The starting design is a nanobody modelled against a glycosyl hydrolase 115 C-terminal domain-containing protein from Clostridiaceae, possibly a single domain of it. All structures and binding effects here are computed, not measured.

Target: MDVAIKFPICNIIACEDIAINSEQKMYICNPFTGSSGKIMKRFFTYTVIQGIPNGEQIFKIQLLDSGNKLVKQTDETKVKVEENLIRAKTQWTNIMFQQSGEHSLRVLLKCNNFFEVIGSSNLYIK

Starting nanobody: QVQLVESGGGLVQAGGSLRLSCAASRRDYAFYATAWFRQAPGKEREFVAKIFSYGGITTYGDSVKGRFTISRDNAEYLVYLQMDSLKPEDTAVYYCAALVKASNTTSSSKFDYWGQGTQVTVSS

Numbering runs sequentially along each chain, with no antibody scheme. The nanobody sits across several target strands and neighboring loops. In CDR1, Tyr32 rests on target Phe7, Val117 and Ile118. In CDR2, Tyr54 covers target Phe7, Pro8, Leu109, Cys111, Glu116 and Ile118, while binder Phe52 and Ile57 also meet target Phe7.

The backbones of binder Ala30 and Val100 hydrogen-bond to target Arg106. In CDR3, Lys101 forms a salt bridge with target Glu102, and Ala102 lies against target Gly119 and Ser120. Framework Arg72 pairs with target Glu116.

Each mutant makes its swaps in the incumbent, the best nanobody so far, and is compared with it.

## Mutant 1

What do Tyr32Leu and Tyr54Phe do?

Prediction: The pair is very harmful. Both tyrosines lay on the hydrophobic patch around target Phe7, and the mutant cannot be placed reliably. Losing the ring at 32, the hydroxyl at 54 or both could be responsible.

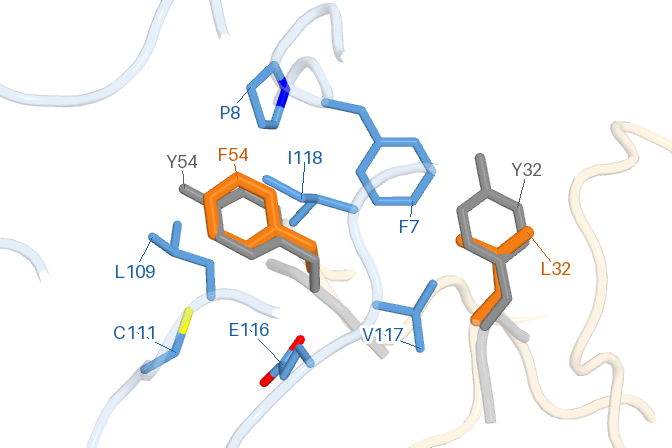
Tyr32Leu and Tyr54Phe near target Phe7 and Ile118, with old side chains gray, new ones orange and target residues blue. Here and below, any dashes link polar atoms that lie close in one sampled model; a bond that most other predictions lack is treated as absent in the text.

## Mutant 2

How does Tyr32Ile fare with Lys101Arg?

Prediction: By the model, this mutant is far less likely to bind, and no dependable pose emerges. Arginine retains the charge that paired with target Glu102, whereas isoleucine may be a poor substitute for a flat ring against target Val117 and Ile118.

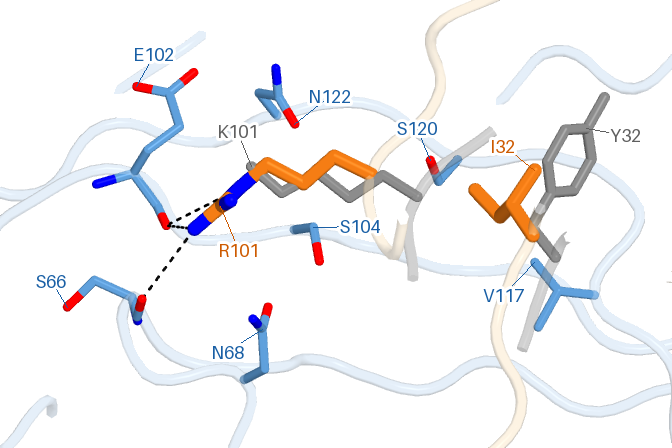
Tyr32Ile and Lys101Arg with target Glu102, Ser104 and Val117.

## Mutant 3

What follows from Tyr54Ile and Ile57Val in CDR2?

Prediction: These swaps are harmful. Ile54 keeps most of the tyrosine's contacts but misses target Leu109, and Val57 loses its hold on target Phe7. Shorter side chains probably cover this hydrophobic surface less fully.

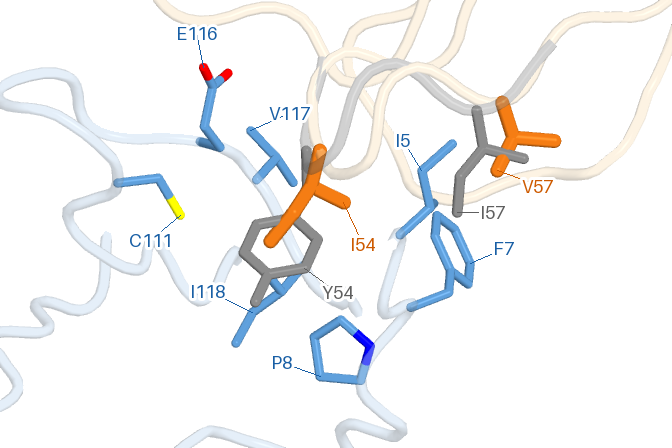
Tyr54Ile and Ile57Val beside target Phe7, Pro8 and Ile118.

## Mutant 4

What about Phe31Gly with Tyr54Ser?

Prediction: Binding becomes much less likely, and the new pose is uncertain. Binder Phe31 only grazed target Val117, while Tyr54 made broad contact, so the small, polar serine is the stronger suspect.

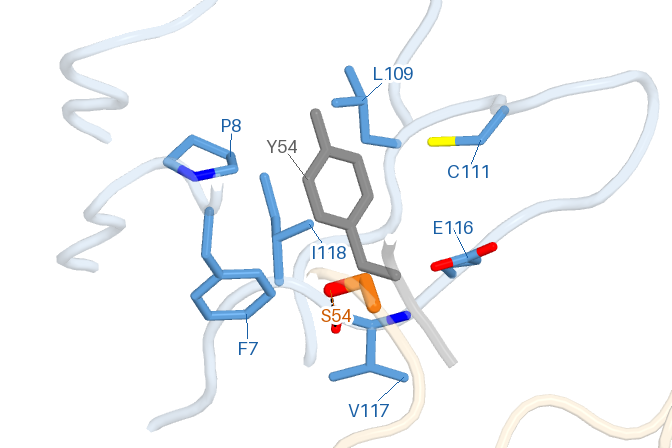
Tyr54Ser with target Phe7, Leu109 and Cys111.

## Mutant 5

How do Ala30Asn and Ser53Asn affect the design?

Prediction: Together they do harm. Asn30 keeps the backbone bond to target Arg106, meets target Leu108 and hydrogen-bonds to the backbone of target Phe115. Position 53 hardly reaches target Glu116 before or after. The contacts do not explain the decline.

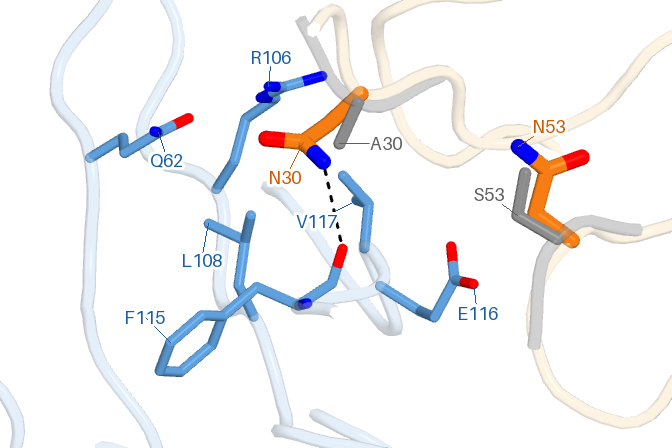
Ala30Asn and Ser53Asn near target Arg106, Phe115 and Glu116.

## Mutant 6

What happens with Val100Ala and Lys101Arg in CDR3?

Prediction: The pair is helpful, and this mutant becomes the incumbent. Ala100 stops packing against target Arg106 but keeps its backbone bond there. Arg101 trades the salt bridge for hydrogen bonds to target Asn68 and Asn122 and the backbones of target Asp65, Glu102 and His103. Its branched donor group may suit this polar region. Binder Ser53 also settles against target Glu116.

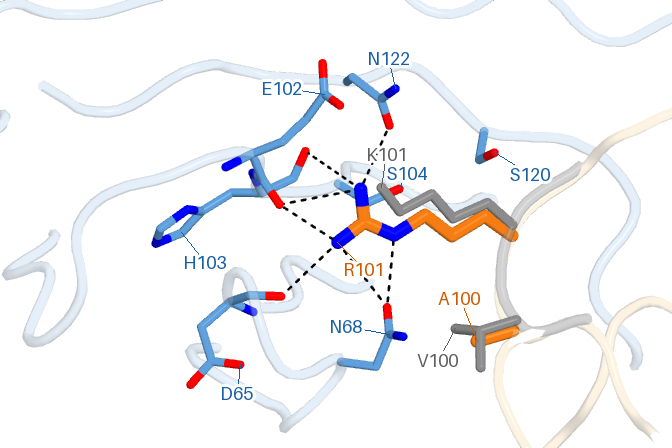
Val100Ala and Lys101Arg among target Asp65, Asn68, Glu102 and Asn122.

## Mutant 7

What is the effect of Ser53Arg and Tyr54Gly?

Prediction: It is strongly harmful, leaving no trustworthy pose. Glycine removes the ring from the hydrophobic patch, and arginine may crowd the spot where serine met target Glu116, despite its complementary charge.

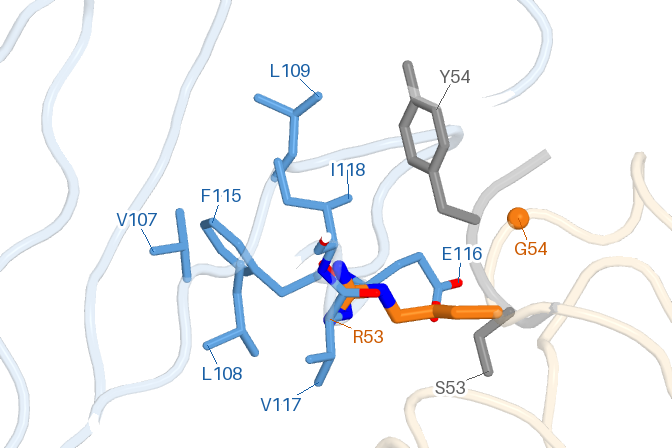
Ser53Arg and Tyr54Gly, overlaid on the incumbent's pose, near target Leu109, Glu116 and Ile118.

## Mutant 8

How does Tyr32Phe combine with Ala100Asp?

Prediction: The mutant is much less likely to bind, and its placement is unresolved. Phenylalanine preserves the ring that met target Val117 and Ile118. Aspartate puts a charge where alanine lay against target Asn68, which may be costly to bury even near target Arg106.

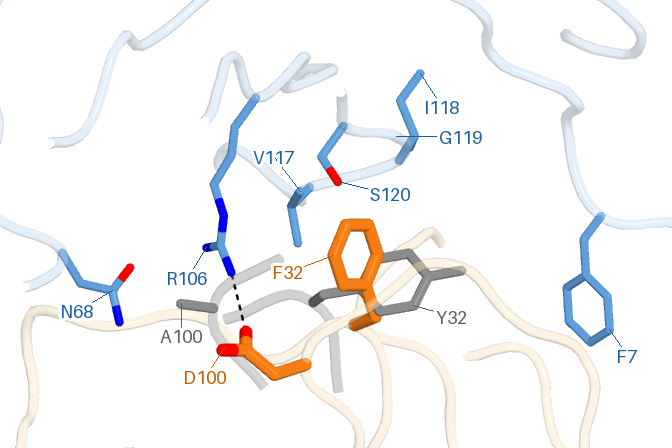
Tyr32Phe and Ala100Asp with target Asn68, Arg106 and Ile118.

## Mutant 9

What comes of Tyr29Lys and Ala102Tyr?

Prediction: The harm is large, and no reliable complex is found. Binder Tyr29 had bonded to the backbone of target Asn68 and leaned on target Arg106. Binder Ala102 fitted against target Gly119 and Ser120, where a ring may lack room.

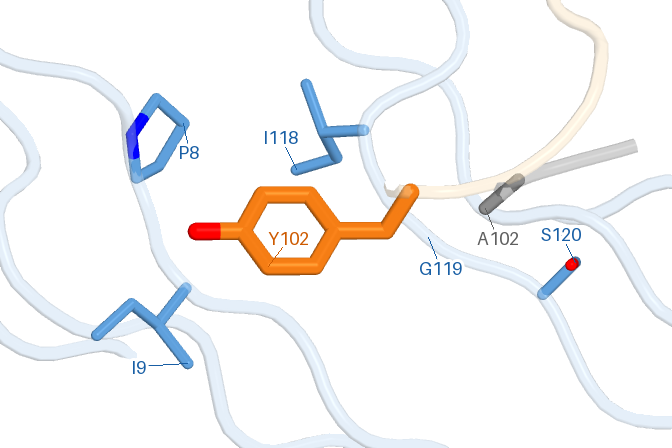
Ala102Tyr beside target Gly119 and Ser120.

## Mutant 10

What do Phe52Ile and Tyr54Thr do to CDR2?

Prediction: They make binding far less likely. Ile52 loses steady contact with target Phe7, and Thr54 reaches only target Pro8 and Ile118. Binder Tyr32, Ser53 and Asn74 also lose contacts, suggesting that these rings help seat the wider interface.

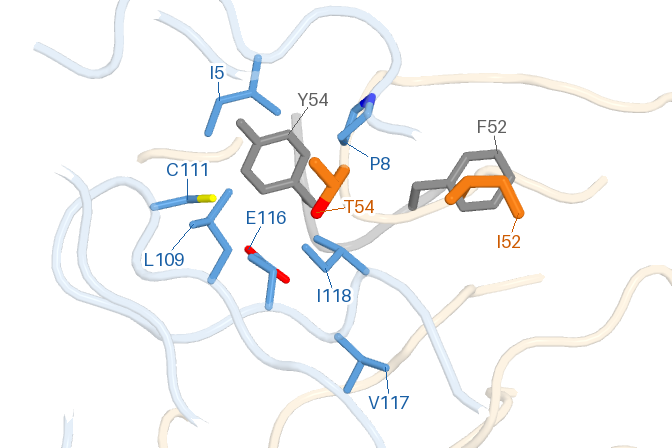
Phe52Ile and Tyr54Thr near target Pro8 and Ile118.

## Mutant 11

How does Ala30Gly fare with Ile57Glu?

Prediction: This mutant is more likely to bind and takes over as incumbent. Gly30 keeps the bond to target Arg106, and neighboring binder Phe31 gains a backbone-to-backbone bond with target Val117. Glycine may let CDR1 settle closer to that strand, although neither swap is tested alone.

Glu57 only brushes target Phe7, where isoleucine had contacted target Lys6 and Phe7. Binder Asn74 moves from target Phe114 to Asn112, while binder Tyr54 and Ala100 release target Glu116 and Asn68, respectively.

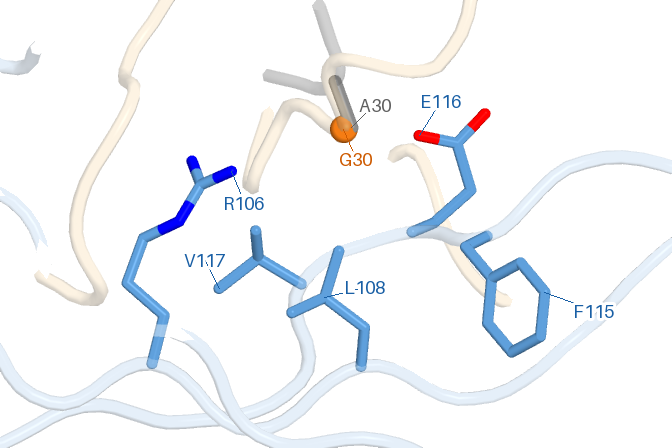
Ala30Gly with target Arg106, Phe115 and Val117.

## Mutant 12

What about Tyr54Leu with Ala102Phe?

Prediction: These swaps are very harmful. Leu54 retains only target Phe7 and Ile118, and Phe102 loses alanine's hold on target Gly119 and Ser120. The nanobody shifts, with CDR1 gaining target Lys60, Gln62 and Leu64 but losing its backbone bond to target Val117. Hydrophobicity without the matching shape seems insufficient.

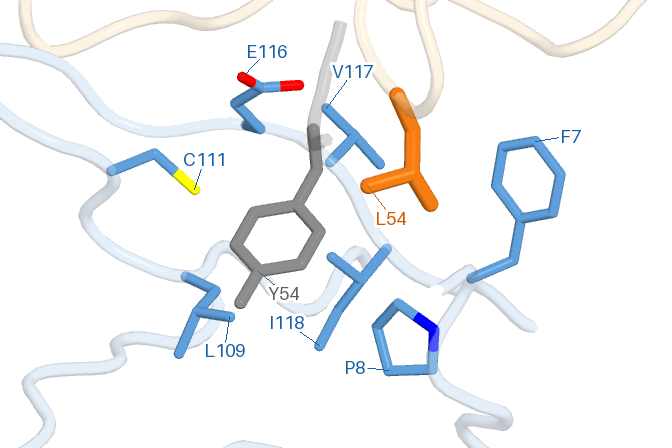
Tyr54Leu near target Phe7, Leu109 and Ile118.

## Mutant 13

What follows from Gly30Ser and Phe31Met in CDR1?

Prediction: Binding is far less likely. Ser30 keeps the bond to target Arg106 and adds one to the backbone of target Phe115, but Met31 loses the backbone bonds to target Glu116 and Val117. The added bond apparently cannot compensate for poorer pairing along the strand.

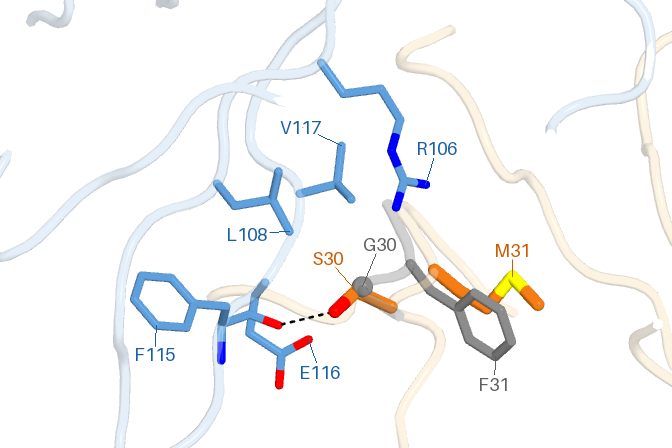
Gly30Ser and Phe31Met along target Phe115, Glu116 and Val117.

## Mutant 14

How do Tyr32Phe and Phe52Arg affect the design?

Prediction: They are essentially harmless, and the incumbent stays. Phe32 holds target Val117 and Ile118 but leaves target Phe7, which Arg52 only skims. Binder Glu57 now rests on that residue, perhaps compensating. Tolerance of Phe32 here points toward Asp100 as the problem in mutant 8, although the backgrounds differ.

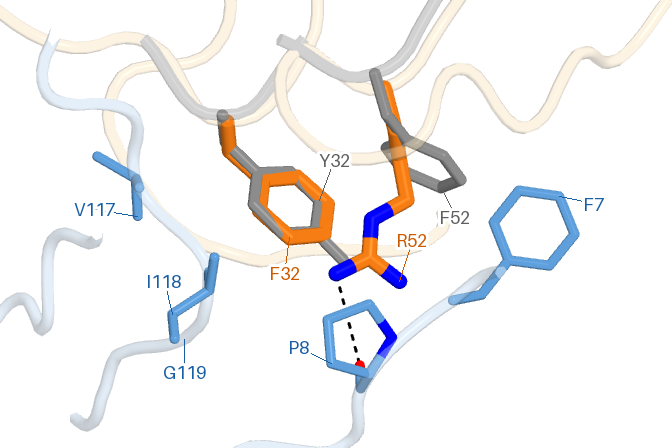
Tyr32Phe and Phe52Arg with target Phe7, Val117 and Ile118.

## Mutant 15

What happens with Ala100Pro and Arg101Ser?

Prediction: The combination is strongly harmful. Pro100 keeps the backbone bond to target Arg106 and touches target Asn68. Ser101 bonds only to target Ser104, giving up arginine's network, so it may be too short. Proline could also constrain CDR3.

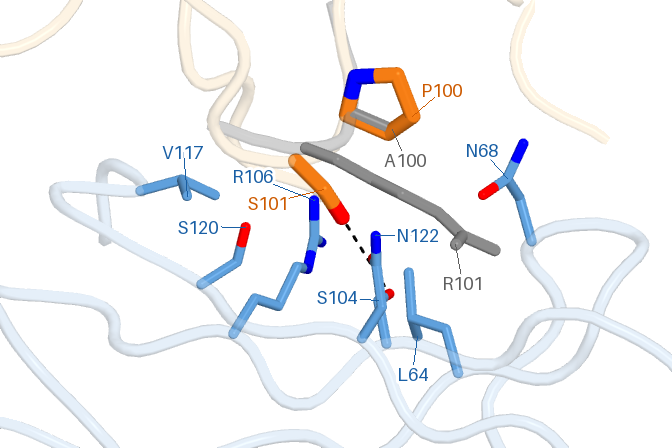
Ala100Pro and Arg101Ser near target Asn68, Ser104 and Arg106.

## Mutant 16

What is the effect of Ala100Val and Arg101Lys?

Prediction: It is helpful, giving a new incumbent. Val100 keeps the backbone bond to target Arg106. Lys101 still lies on target Ser104 but lacks arginine's hydrogen bonds, and binder Asp112 loses its bond to target Asn68. The contacts do not account for the gain. These swaps undo mutant 6, so their effect may depend on the Gly30 and Glu57 acquired since.

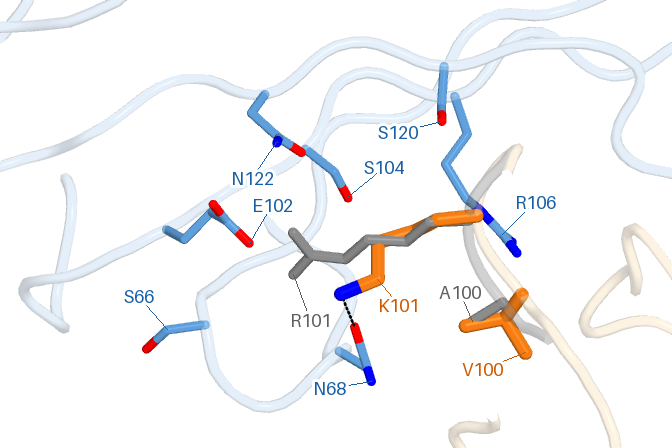
Ala100Val and Arg101Lys with target Glu102, Ser104 and Arg106.

## What the target wants

Mutant 16 is the best design overall. It differs from the start only by Ala30Gly and Ile57Glu, yet by the model it is far more likely to bind, and its interface is confidently predicted.

Final nanobody: QVQLVESGGGLVQAGGSLRLSCAASRRDYGFYATAWFRQAPGKEREFVAKIFSYGGETTYGDSVKGRFTISRDNAEYLVYLQMDSLKPEDTAVYYCAALVKASNTTSSSKFDYWGQGTQVTVSS

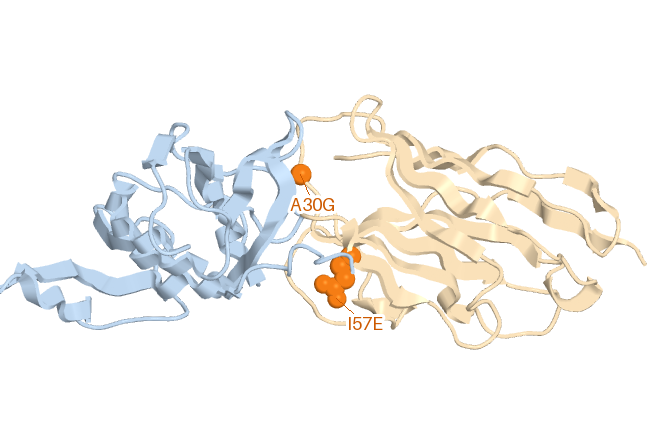
The final complex, with the target pale blue, the binder pale orange and the changes Ala30Gly and Ile57Glu as orange spheres.

The predictions favor aromatic cover of the patch around target Phe7 and Ile118. Every mutant replacing binder Tyr54 does worse, though each carries a second swap. Position 32 appears to need a ring but can spare the hydroxyl, and position 52 can accept arginine in at least one setting.

They also favor backbone hydrogen bonds, from binder Tyr29, Gly30 and Val100 to target Arg106, from Phe31 to target Glu116 and Val117, and from Ala102 to target Ser120. The preferred side chains are glycine at 30 together with glutamate at 57, valine or alanine at 100, a long positive residue at 101 and a small one at 102. Framework Arg72 and Tyr77 hold target Glu116, but neither is varied.

The paired swaps suggest avoiding smaller residues at 54, aliphatic ones at 32, aspartate at 100, serine at 101 and rings at 102. Extra hydrogen bonds from position 30 to target Phe115 bring no predicted gain in either mutant that makes them.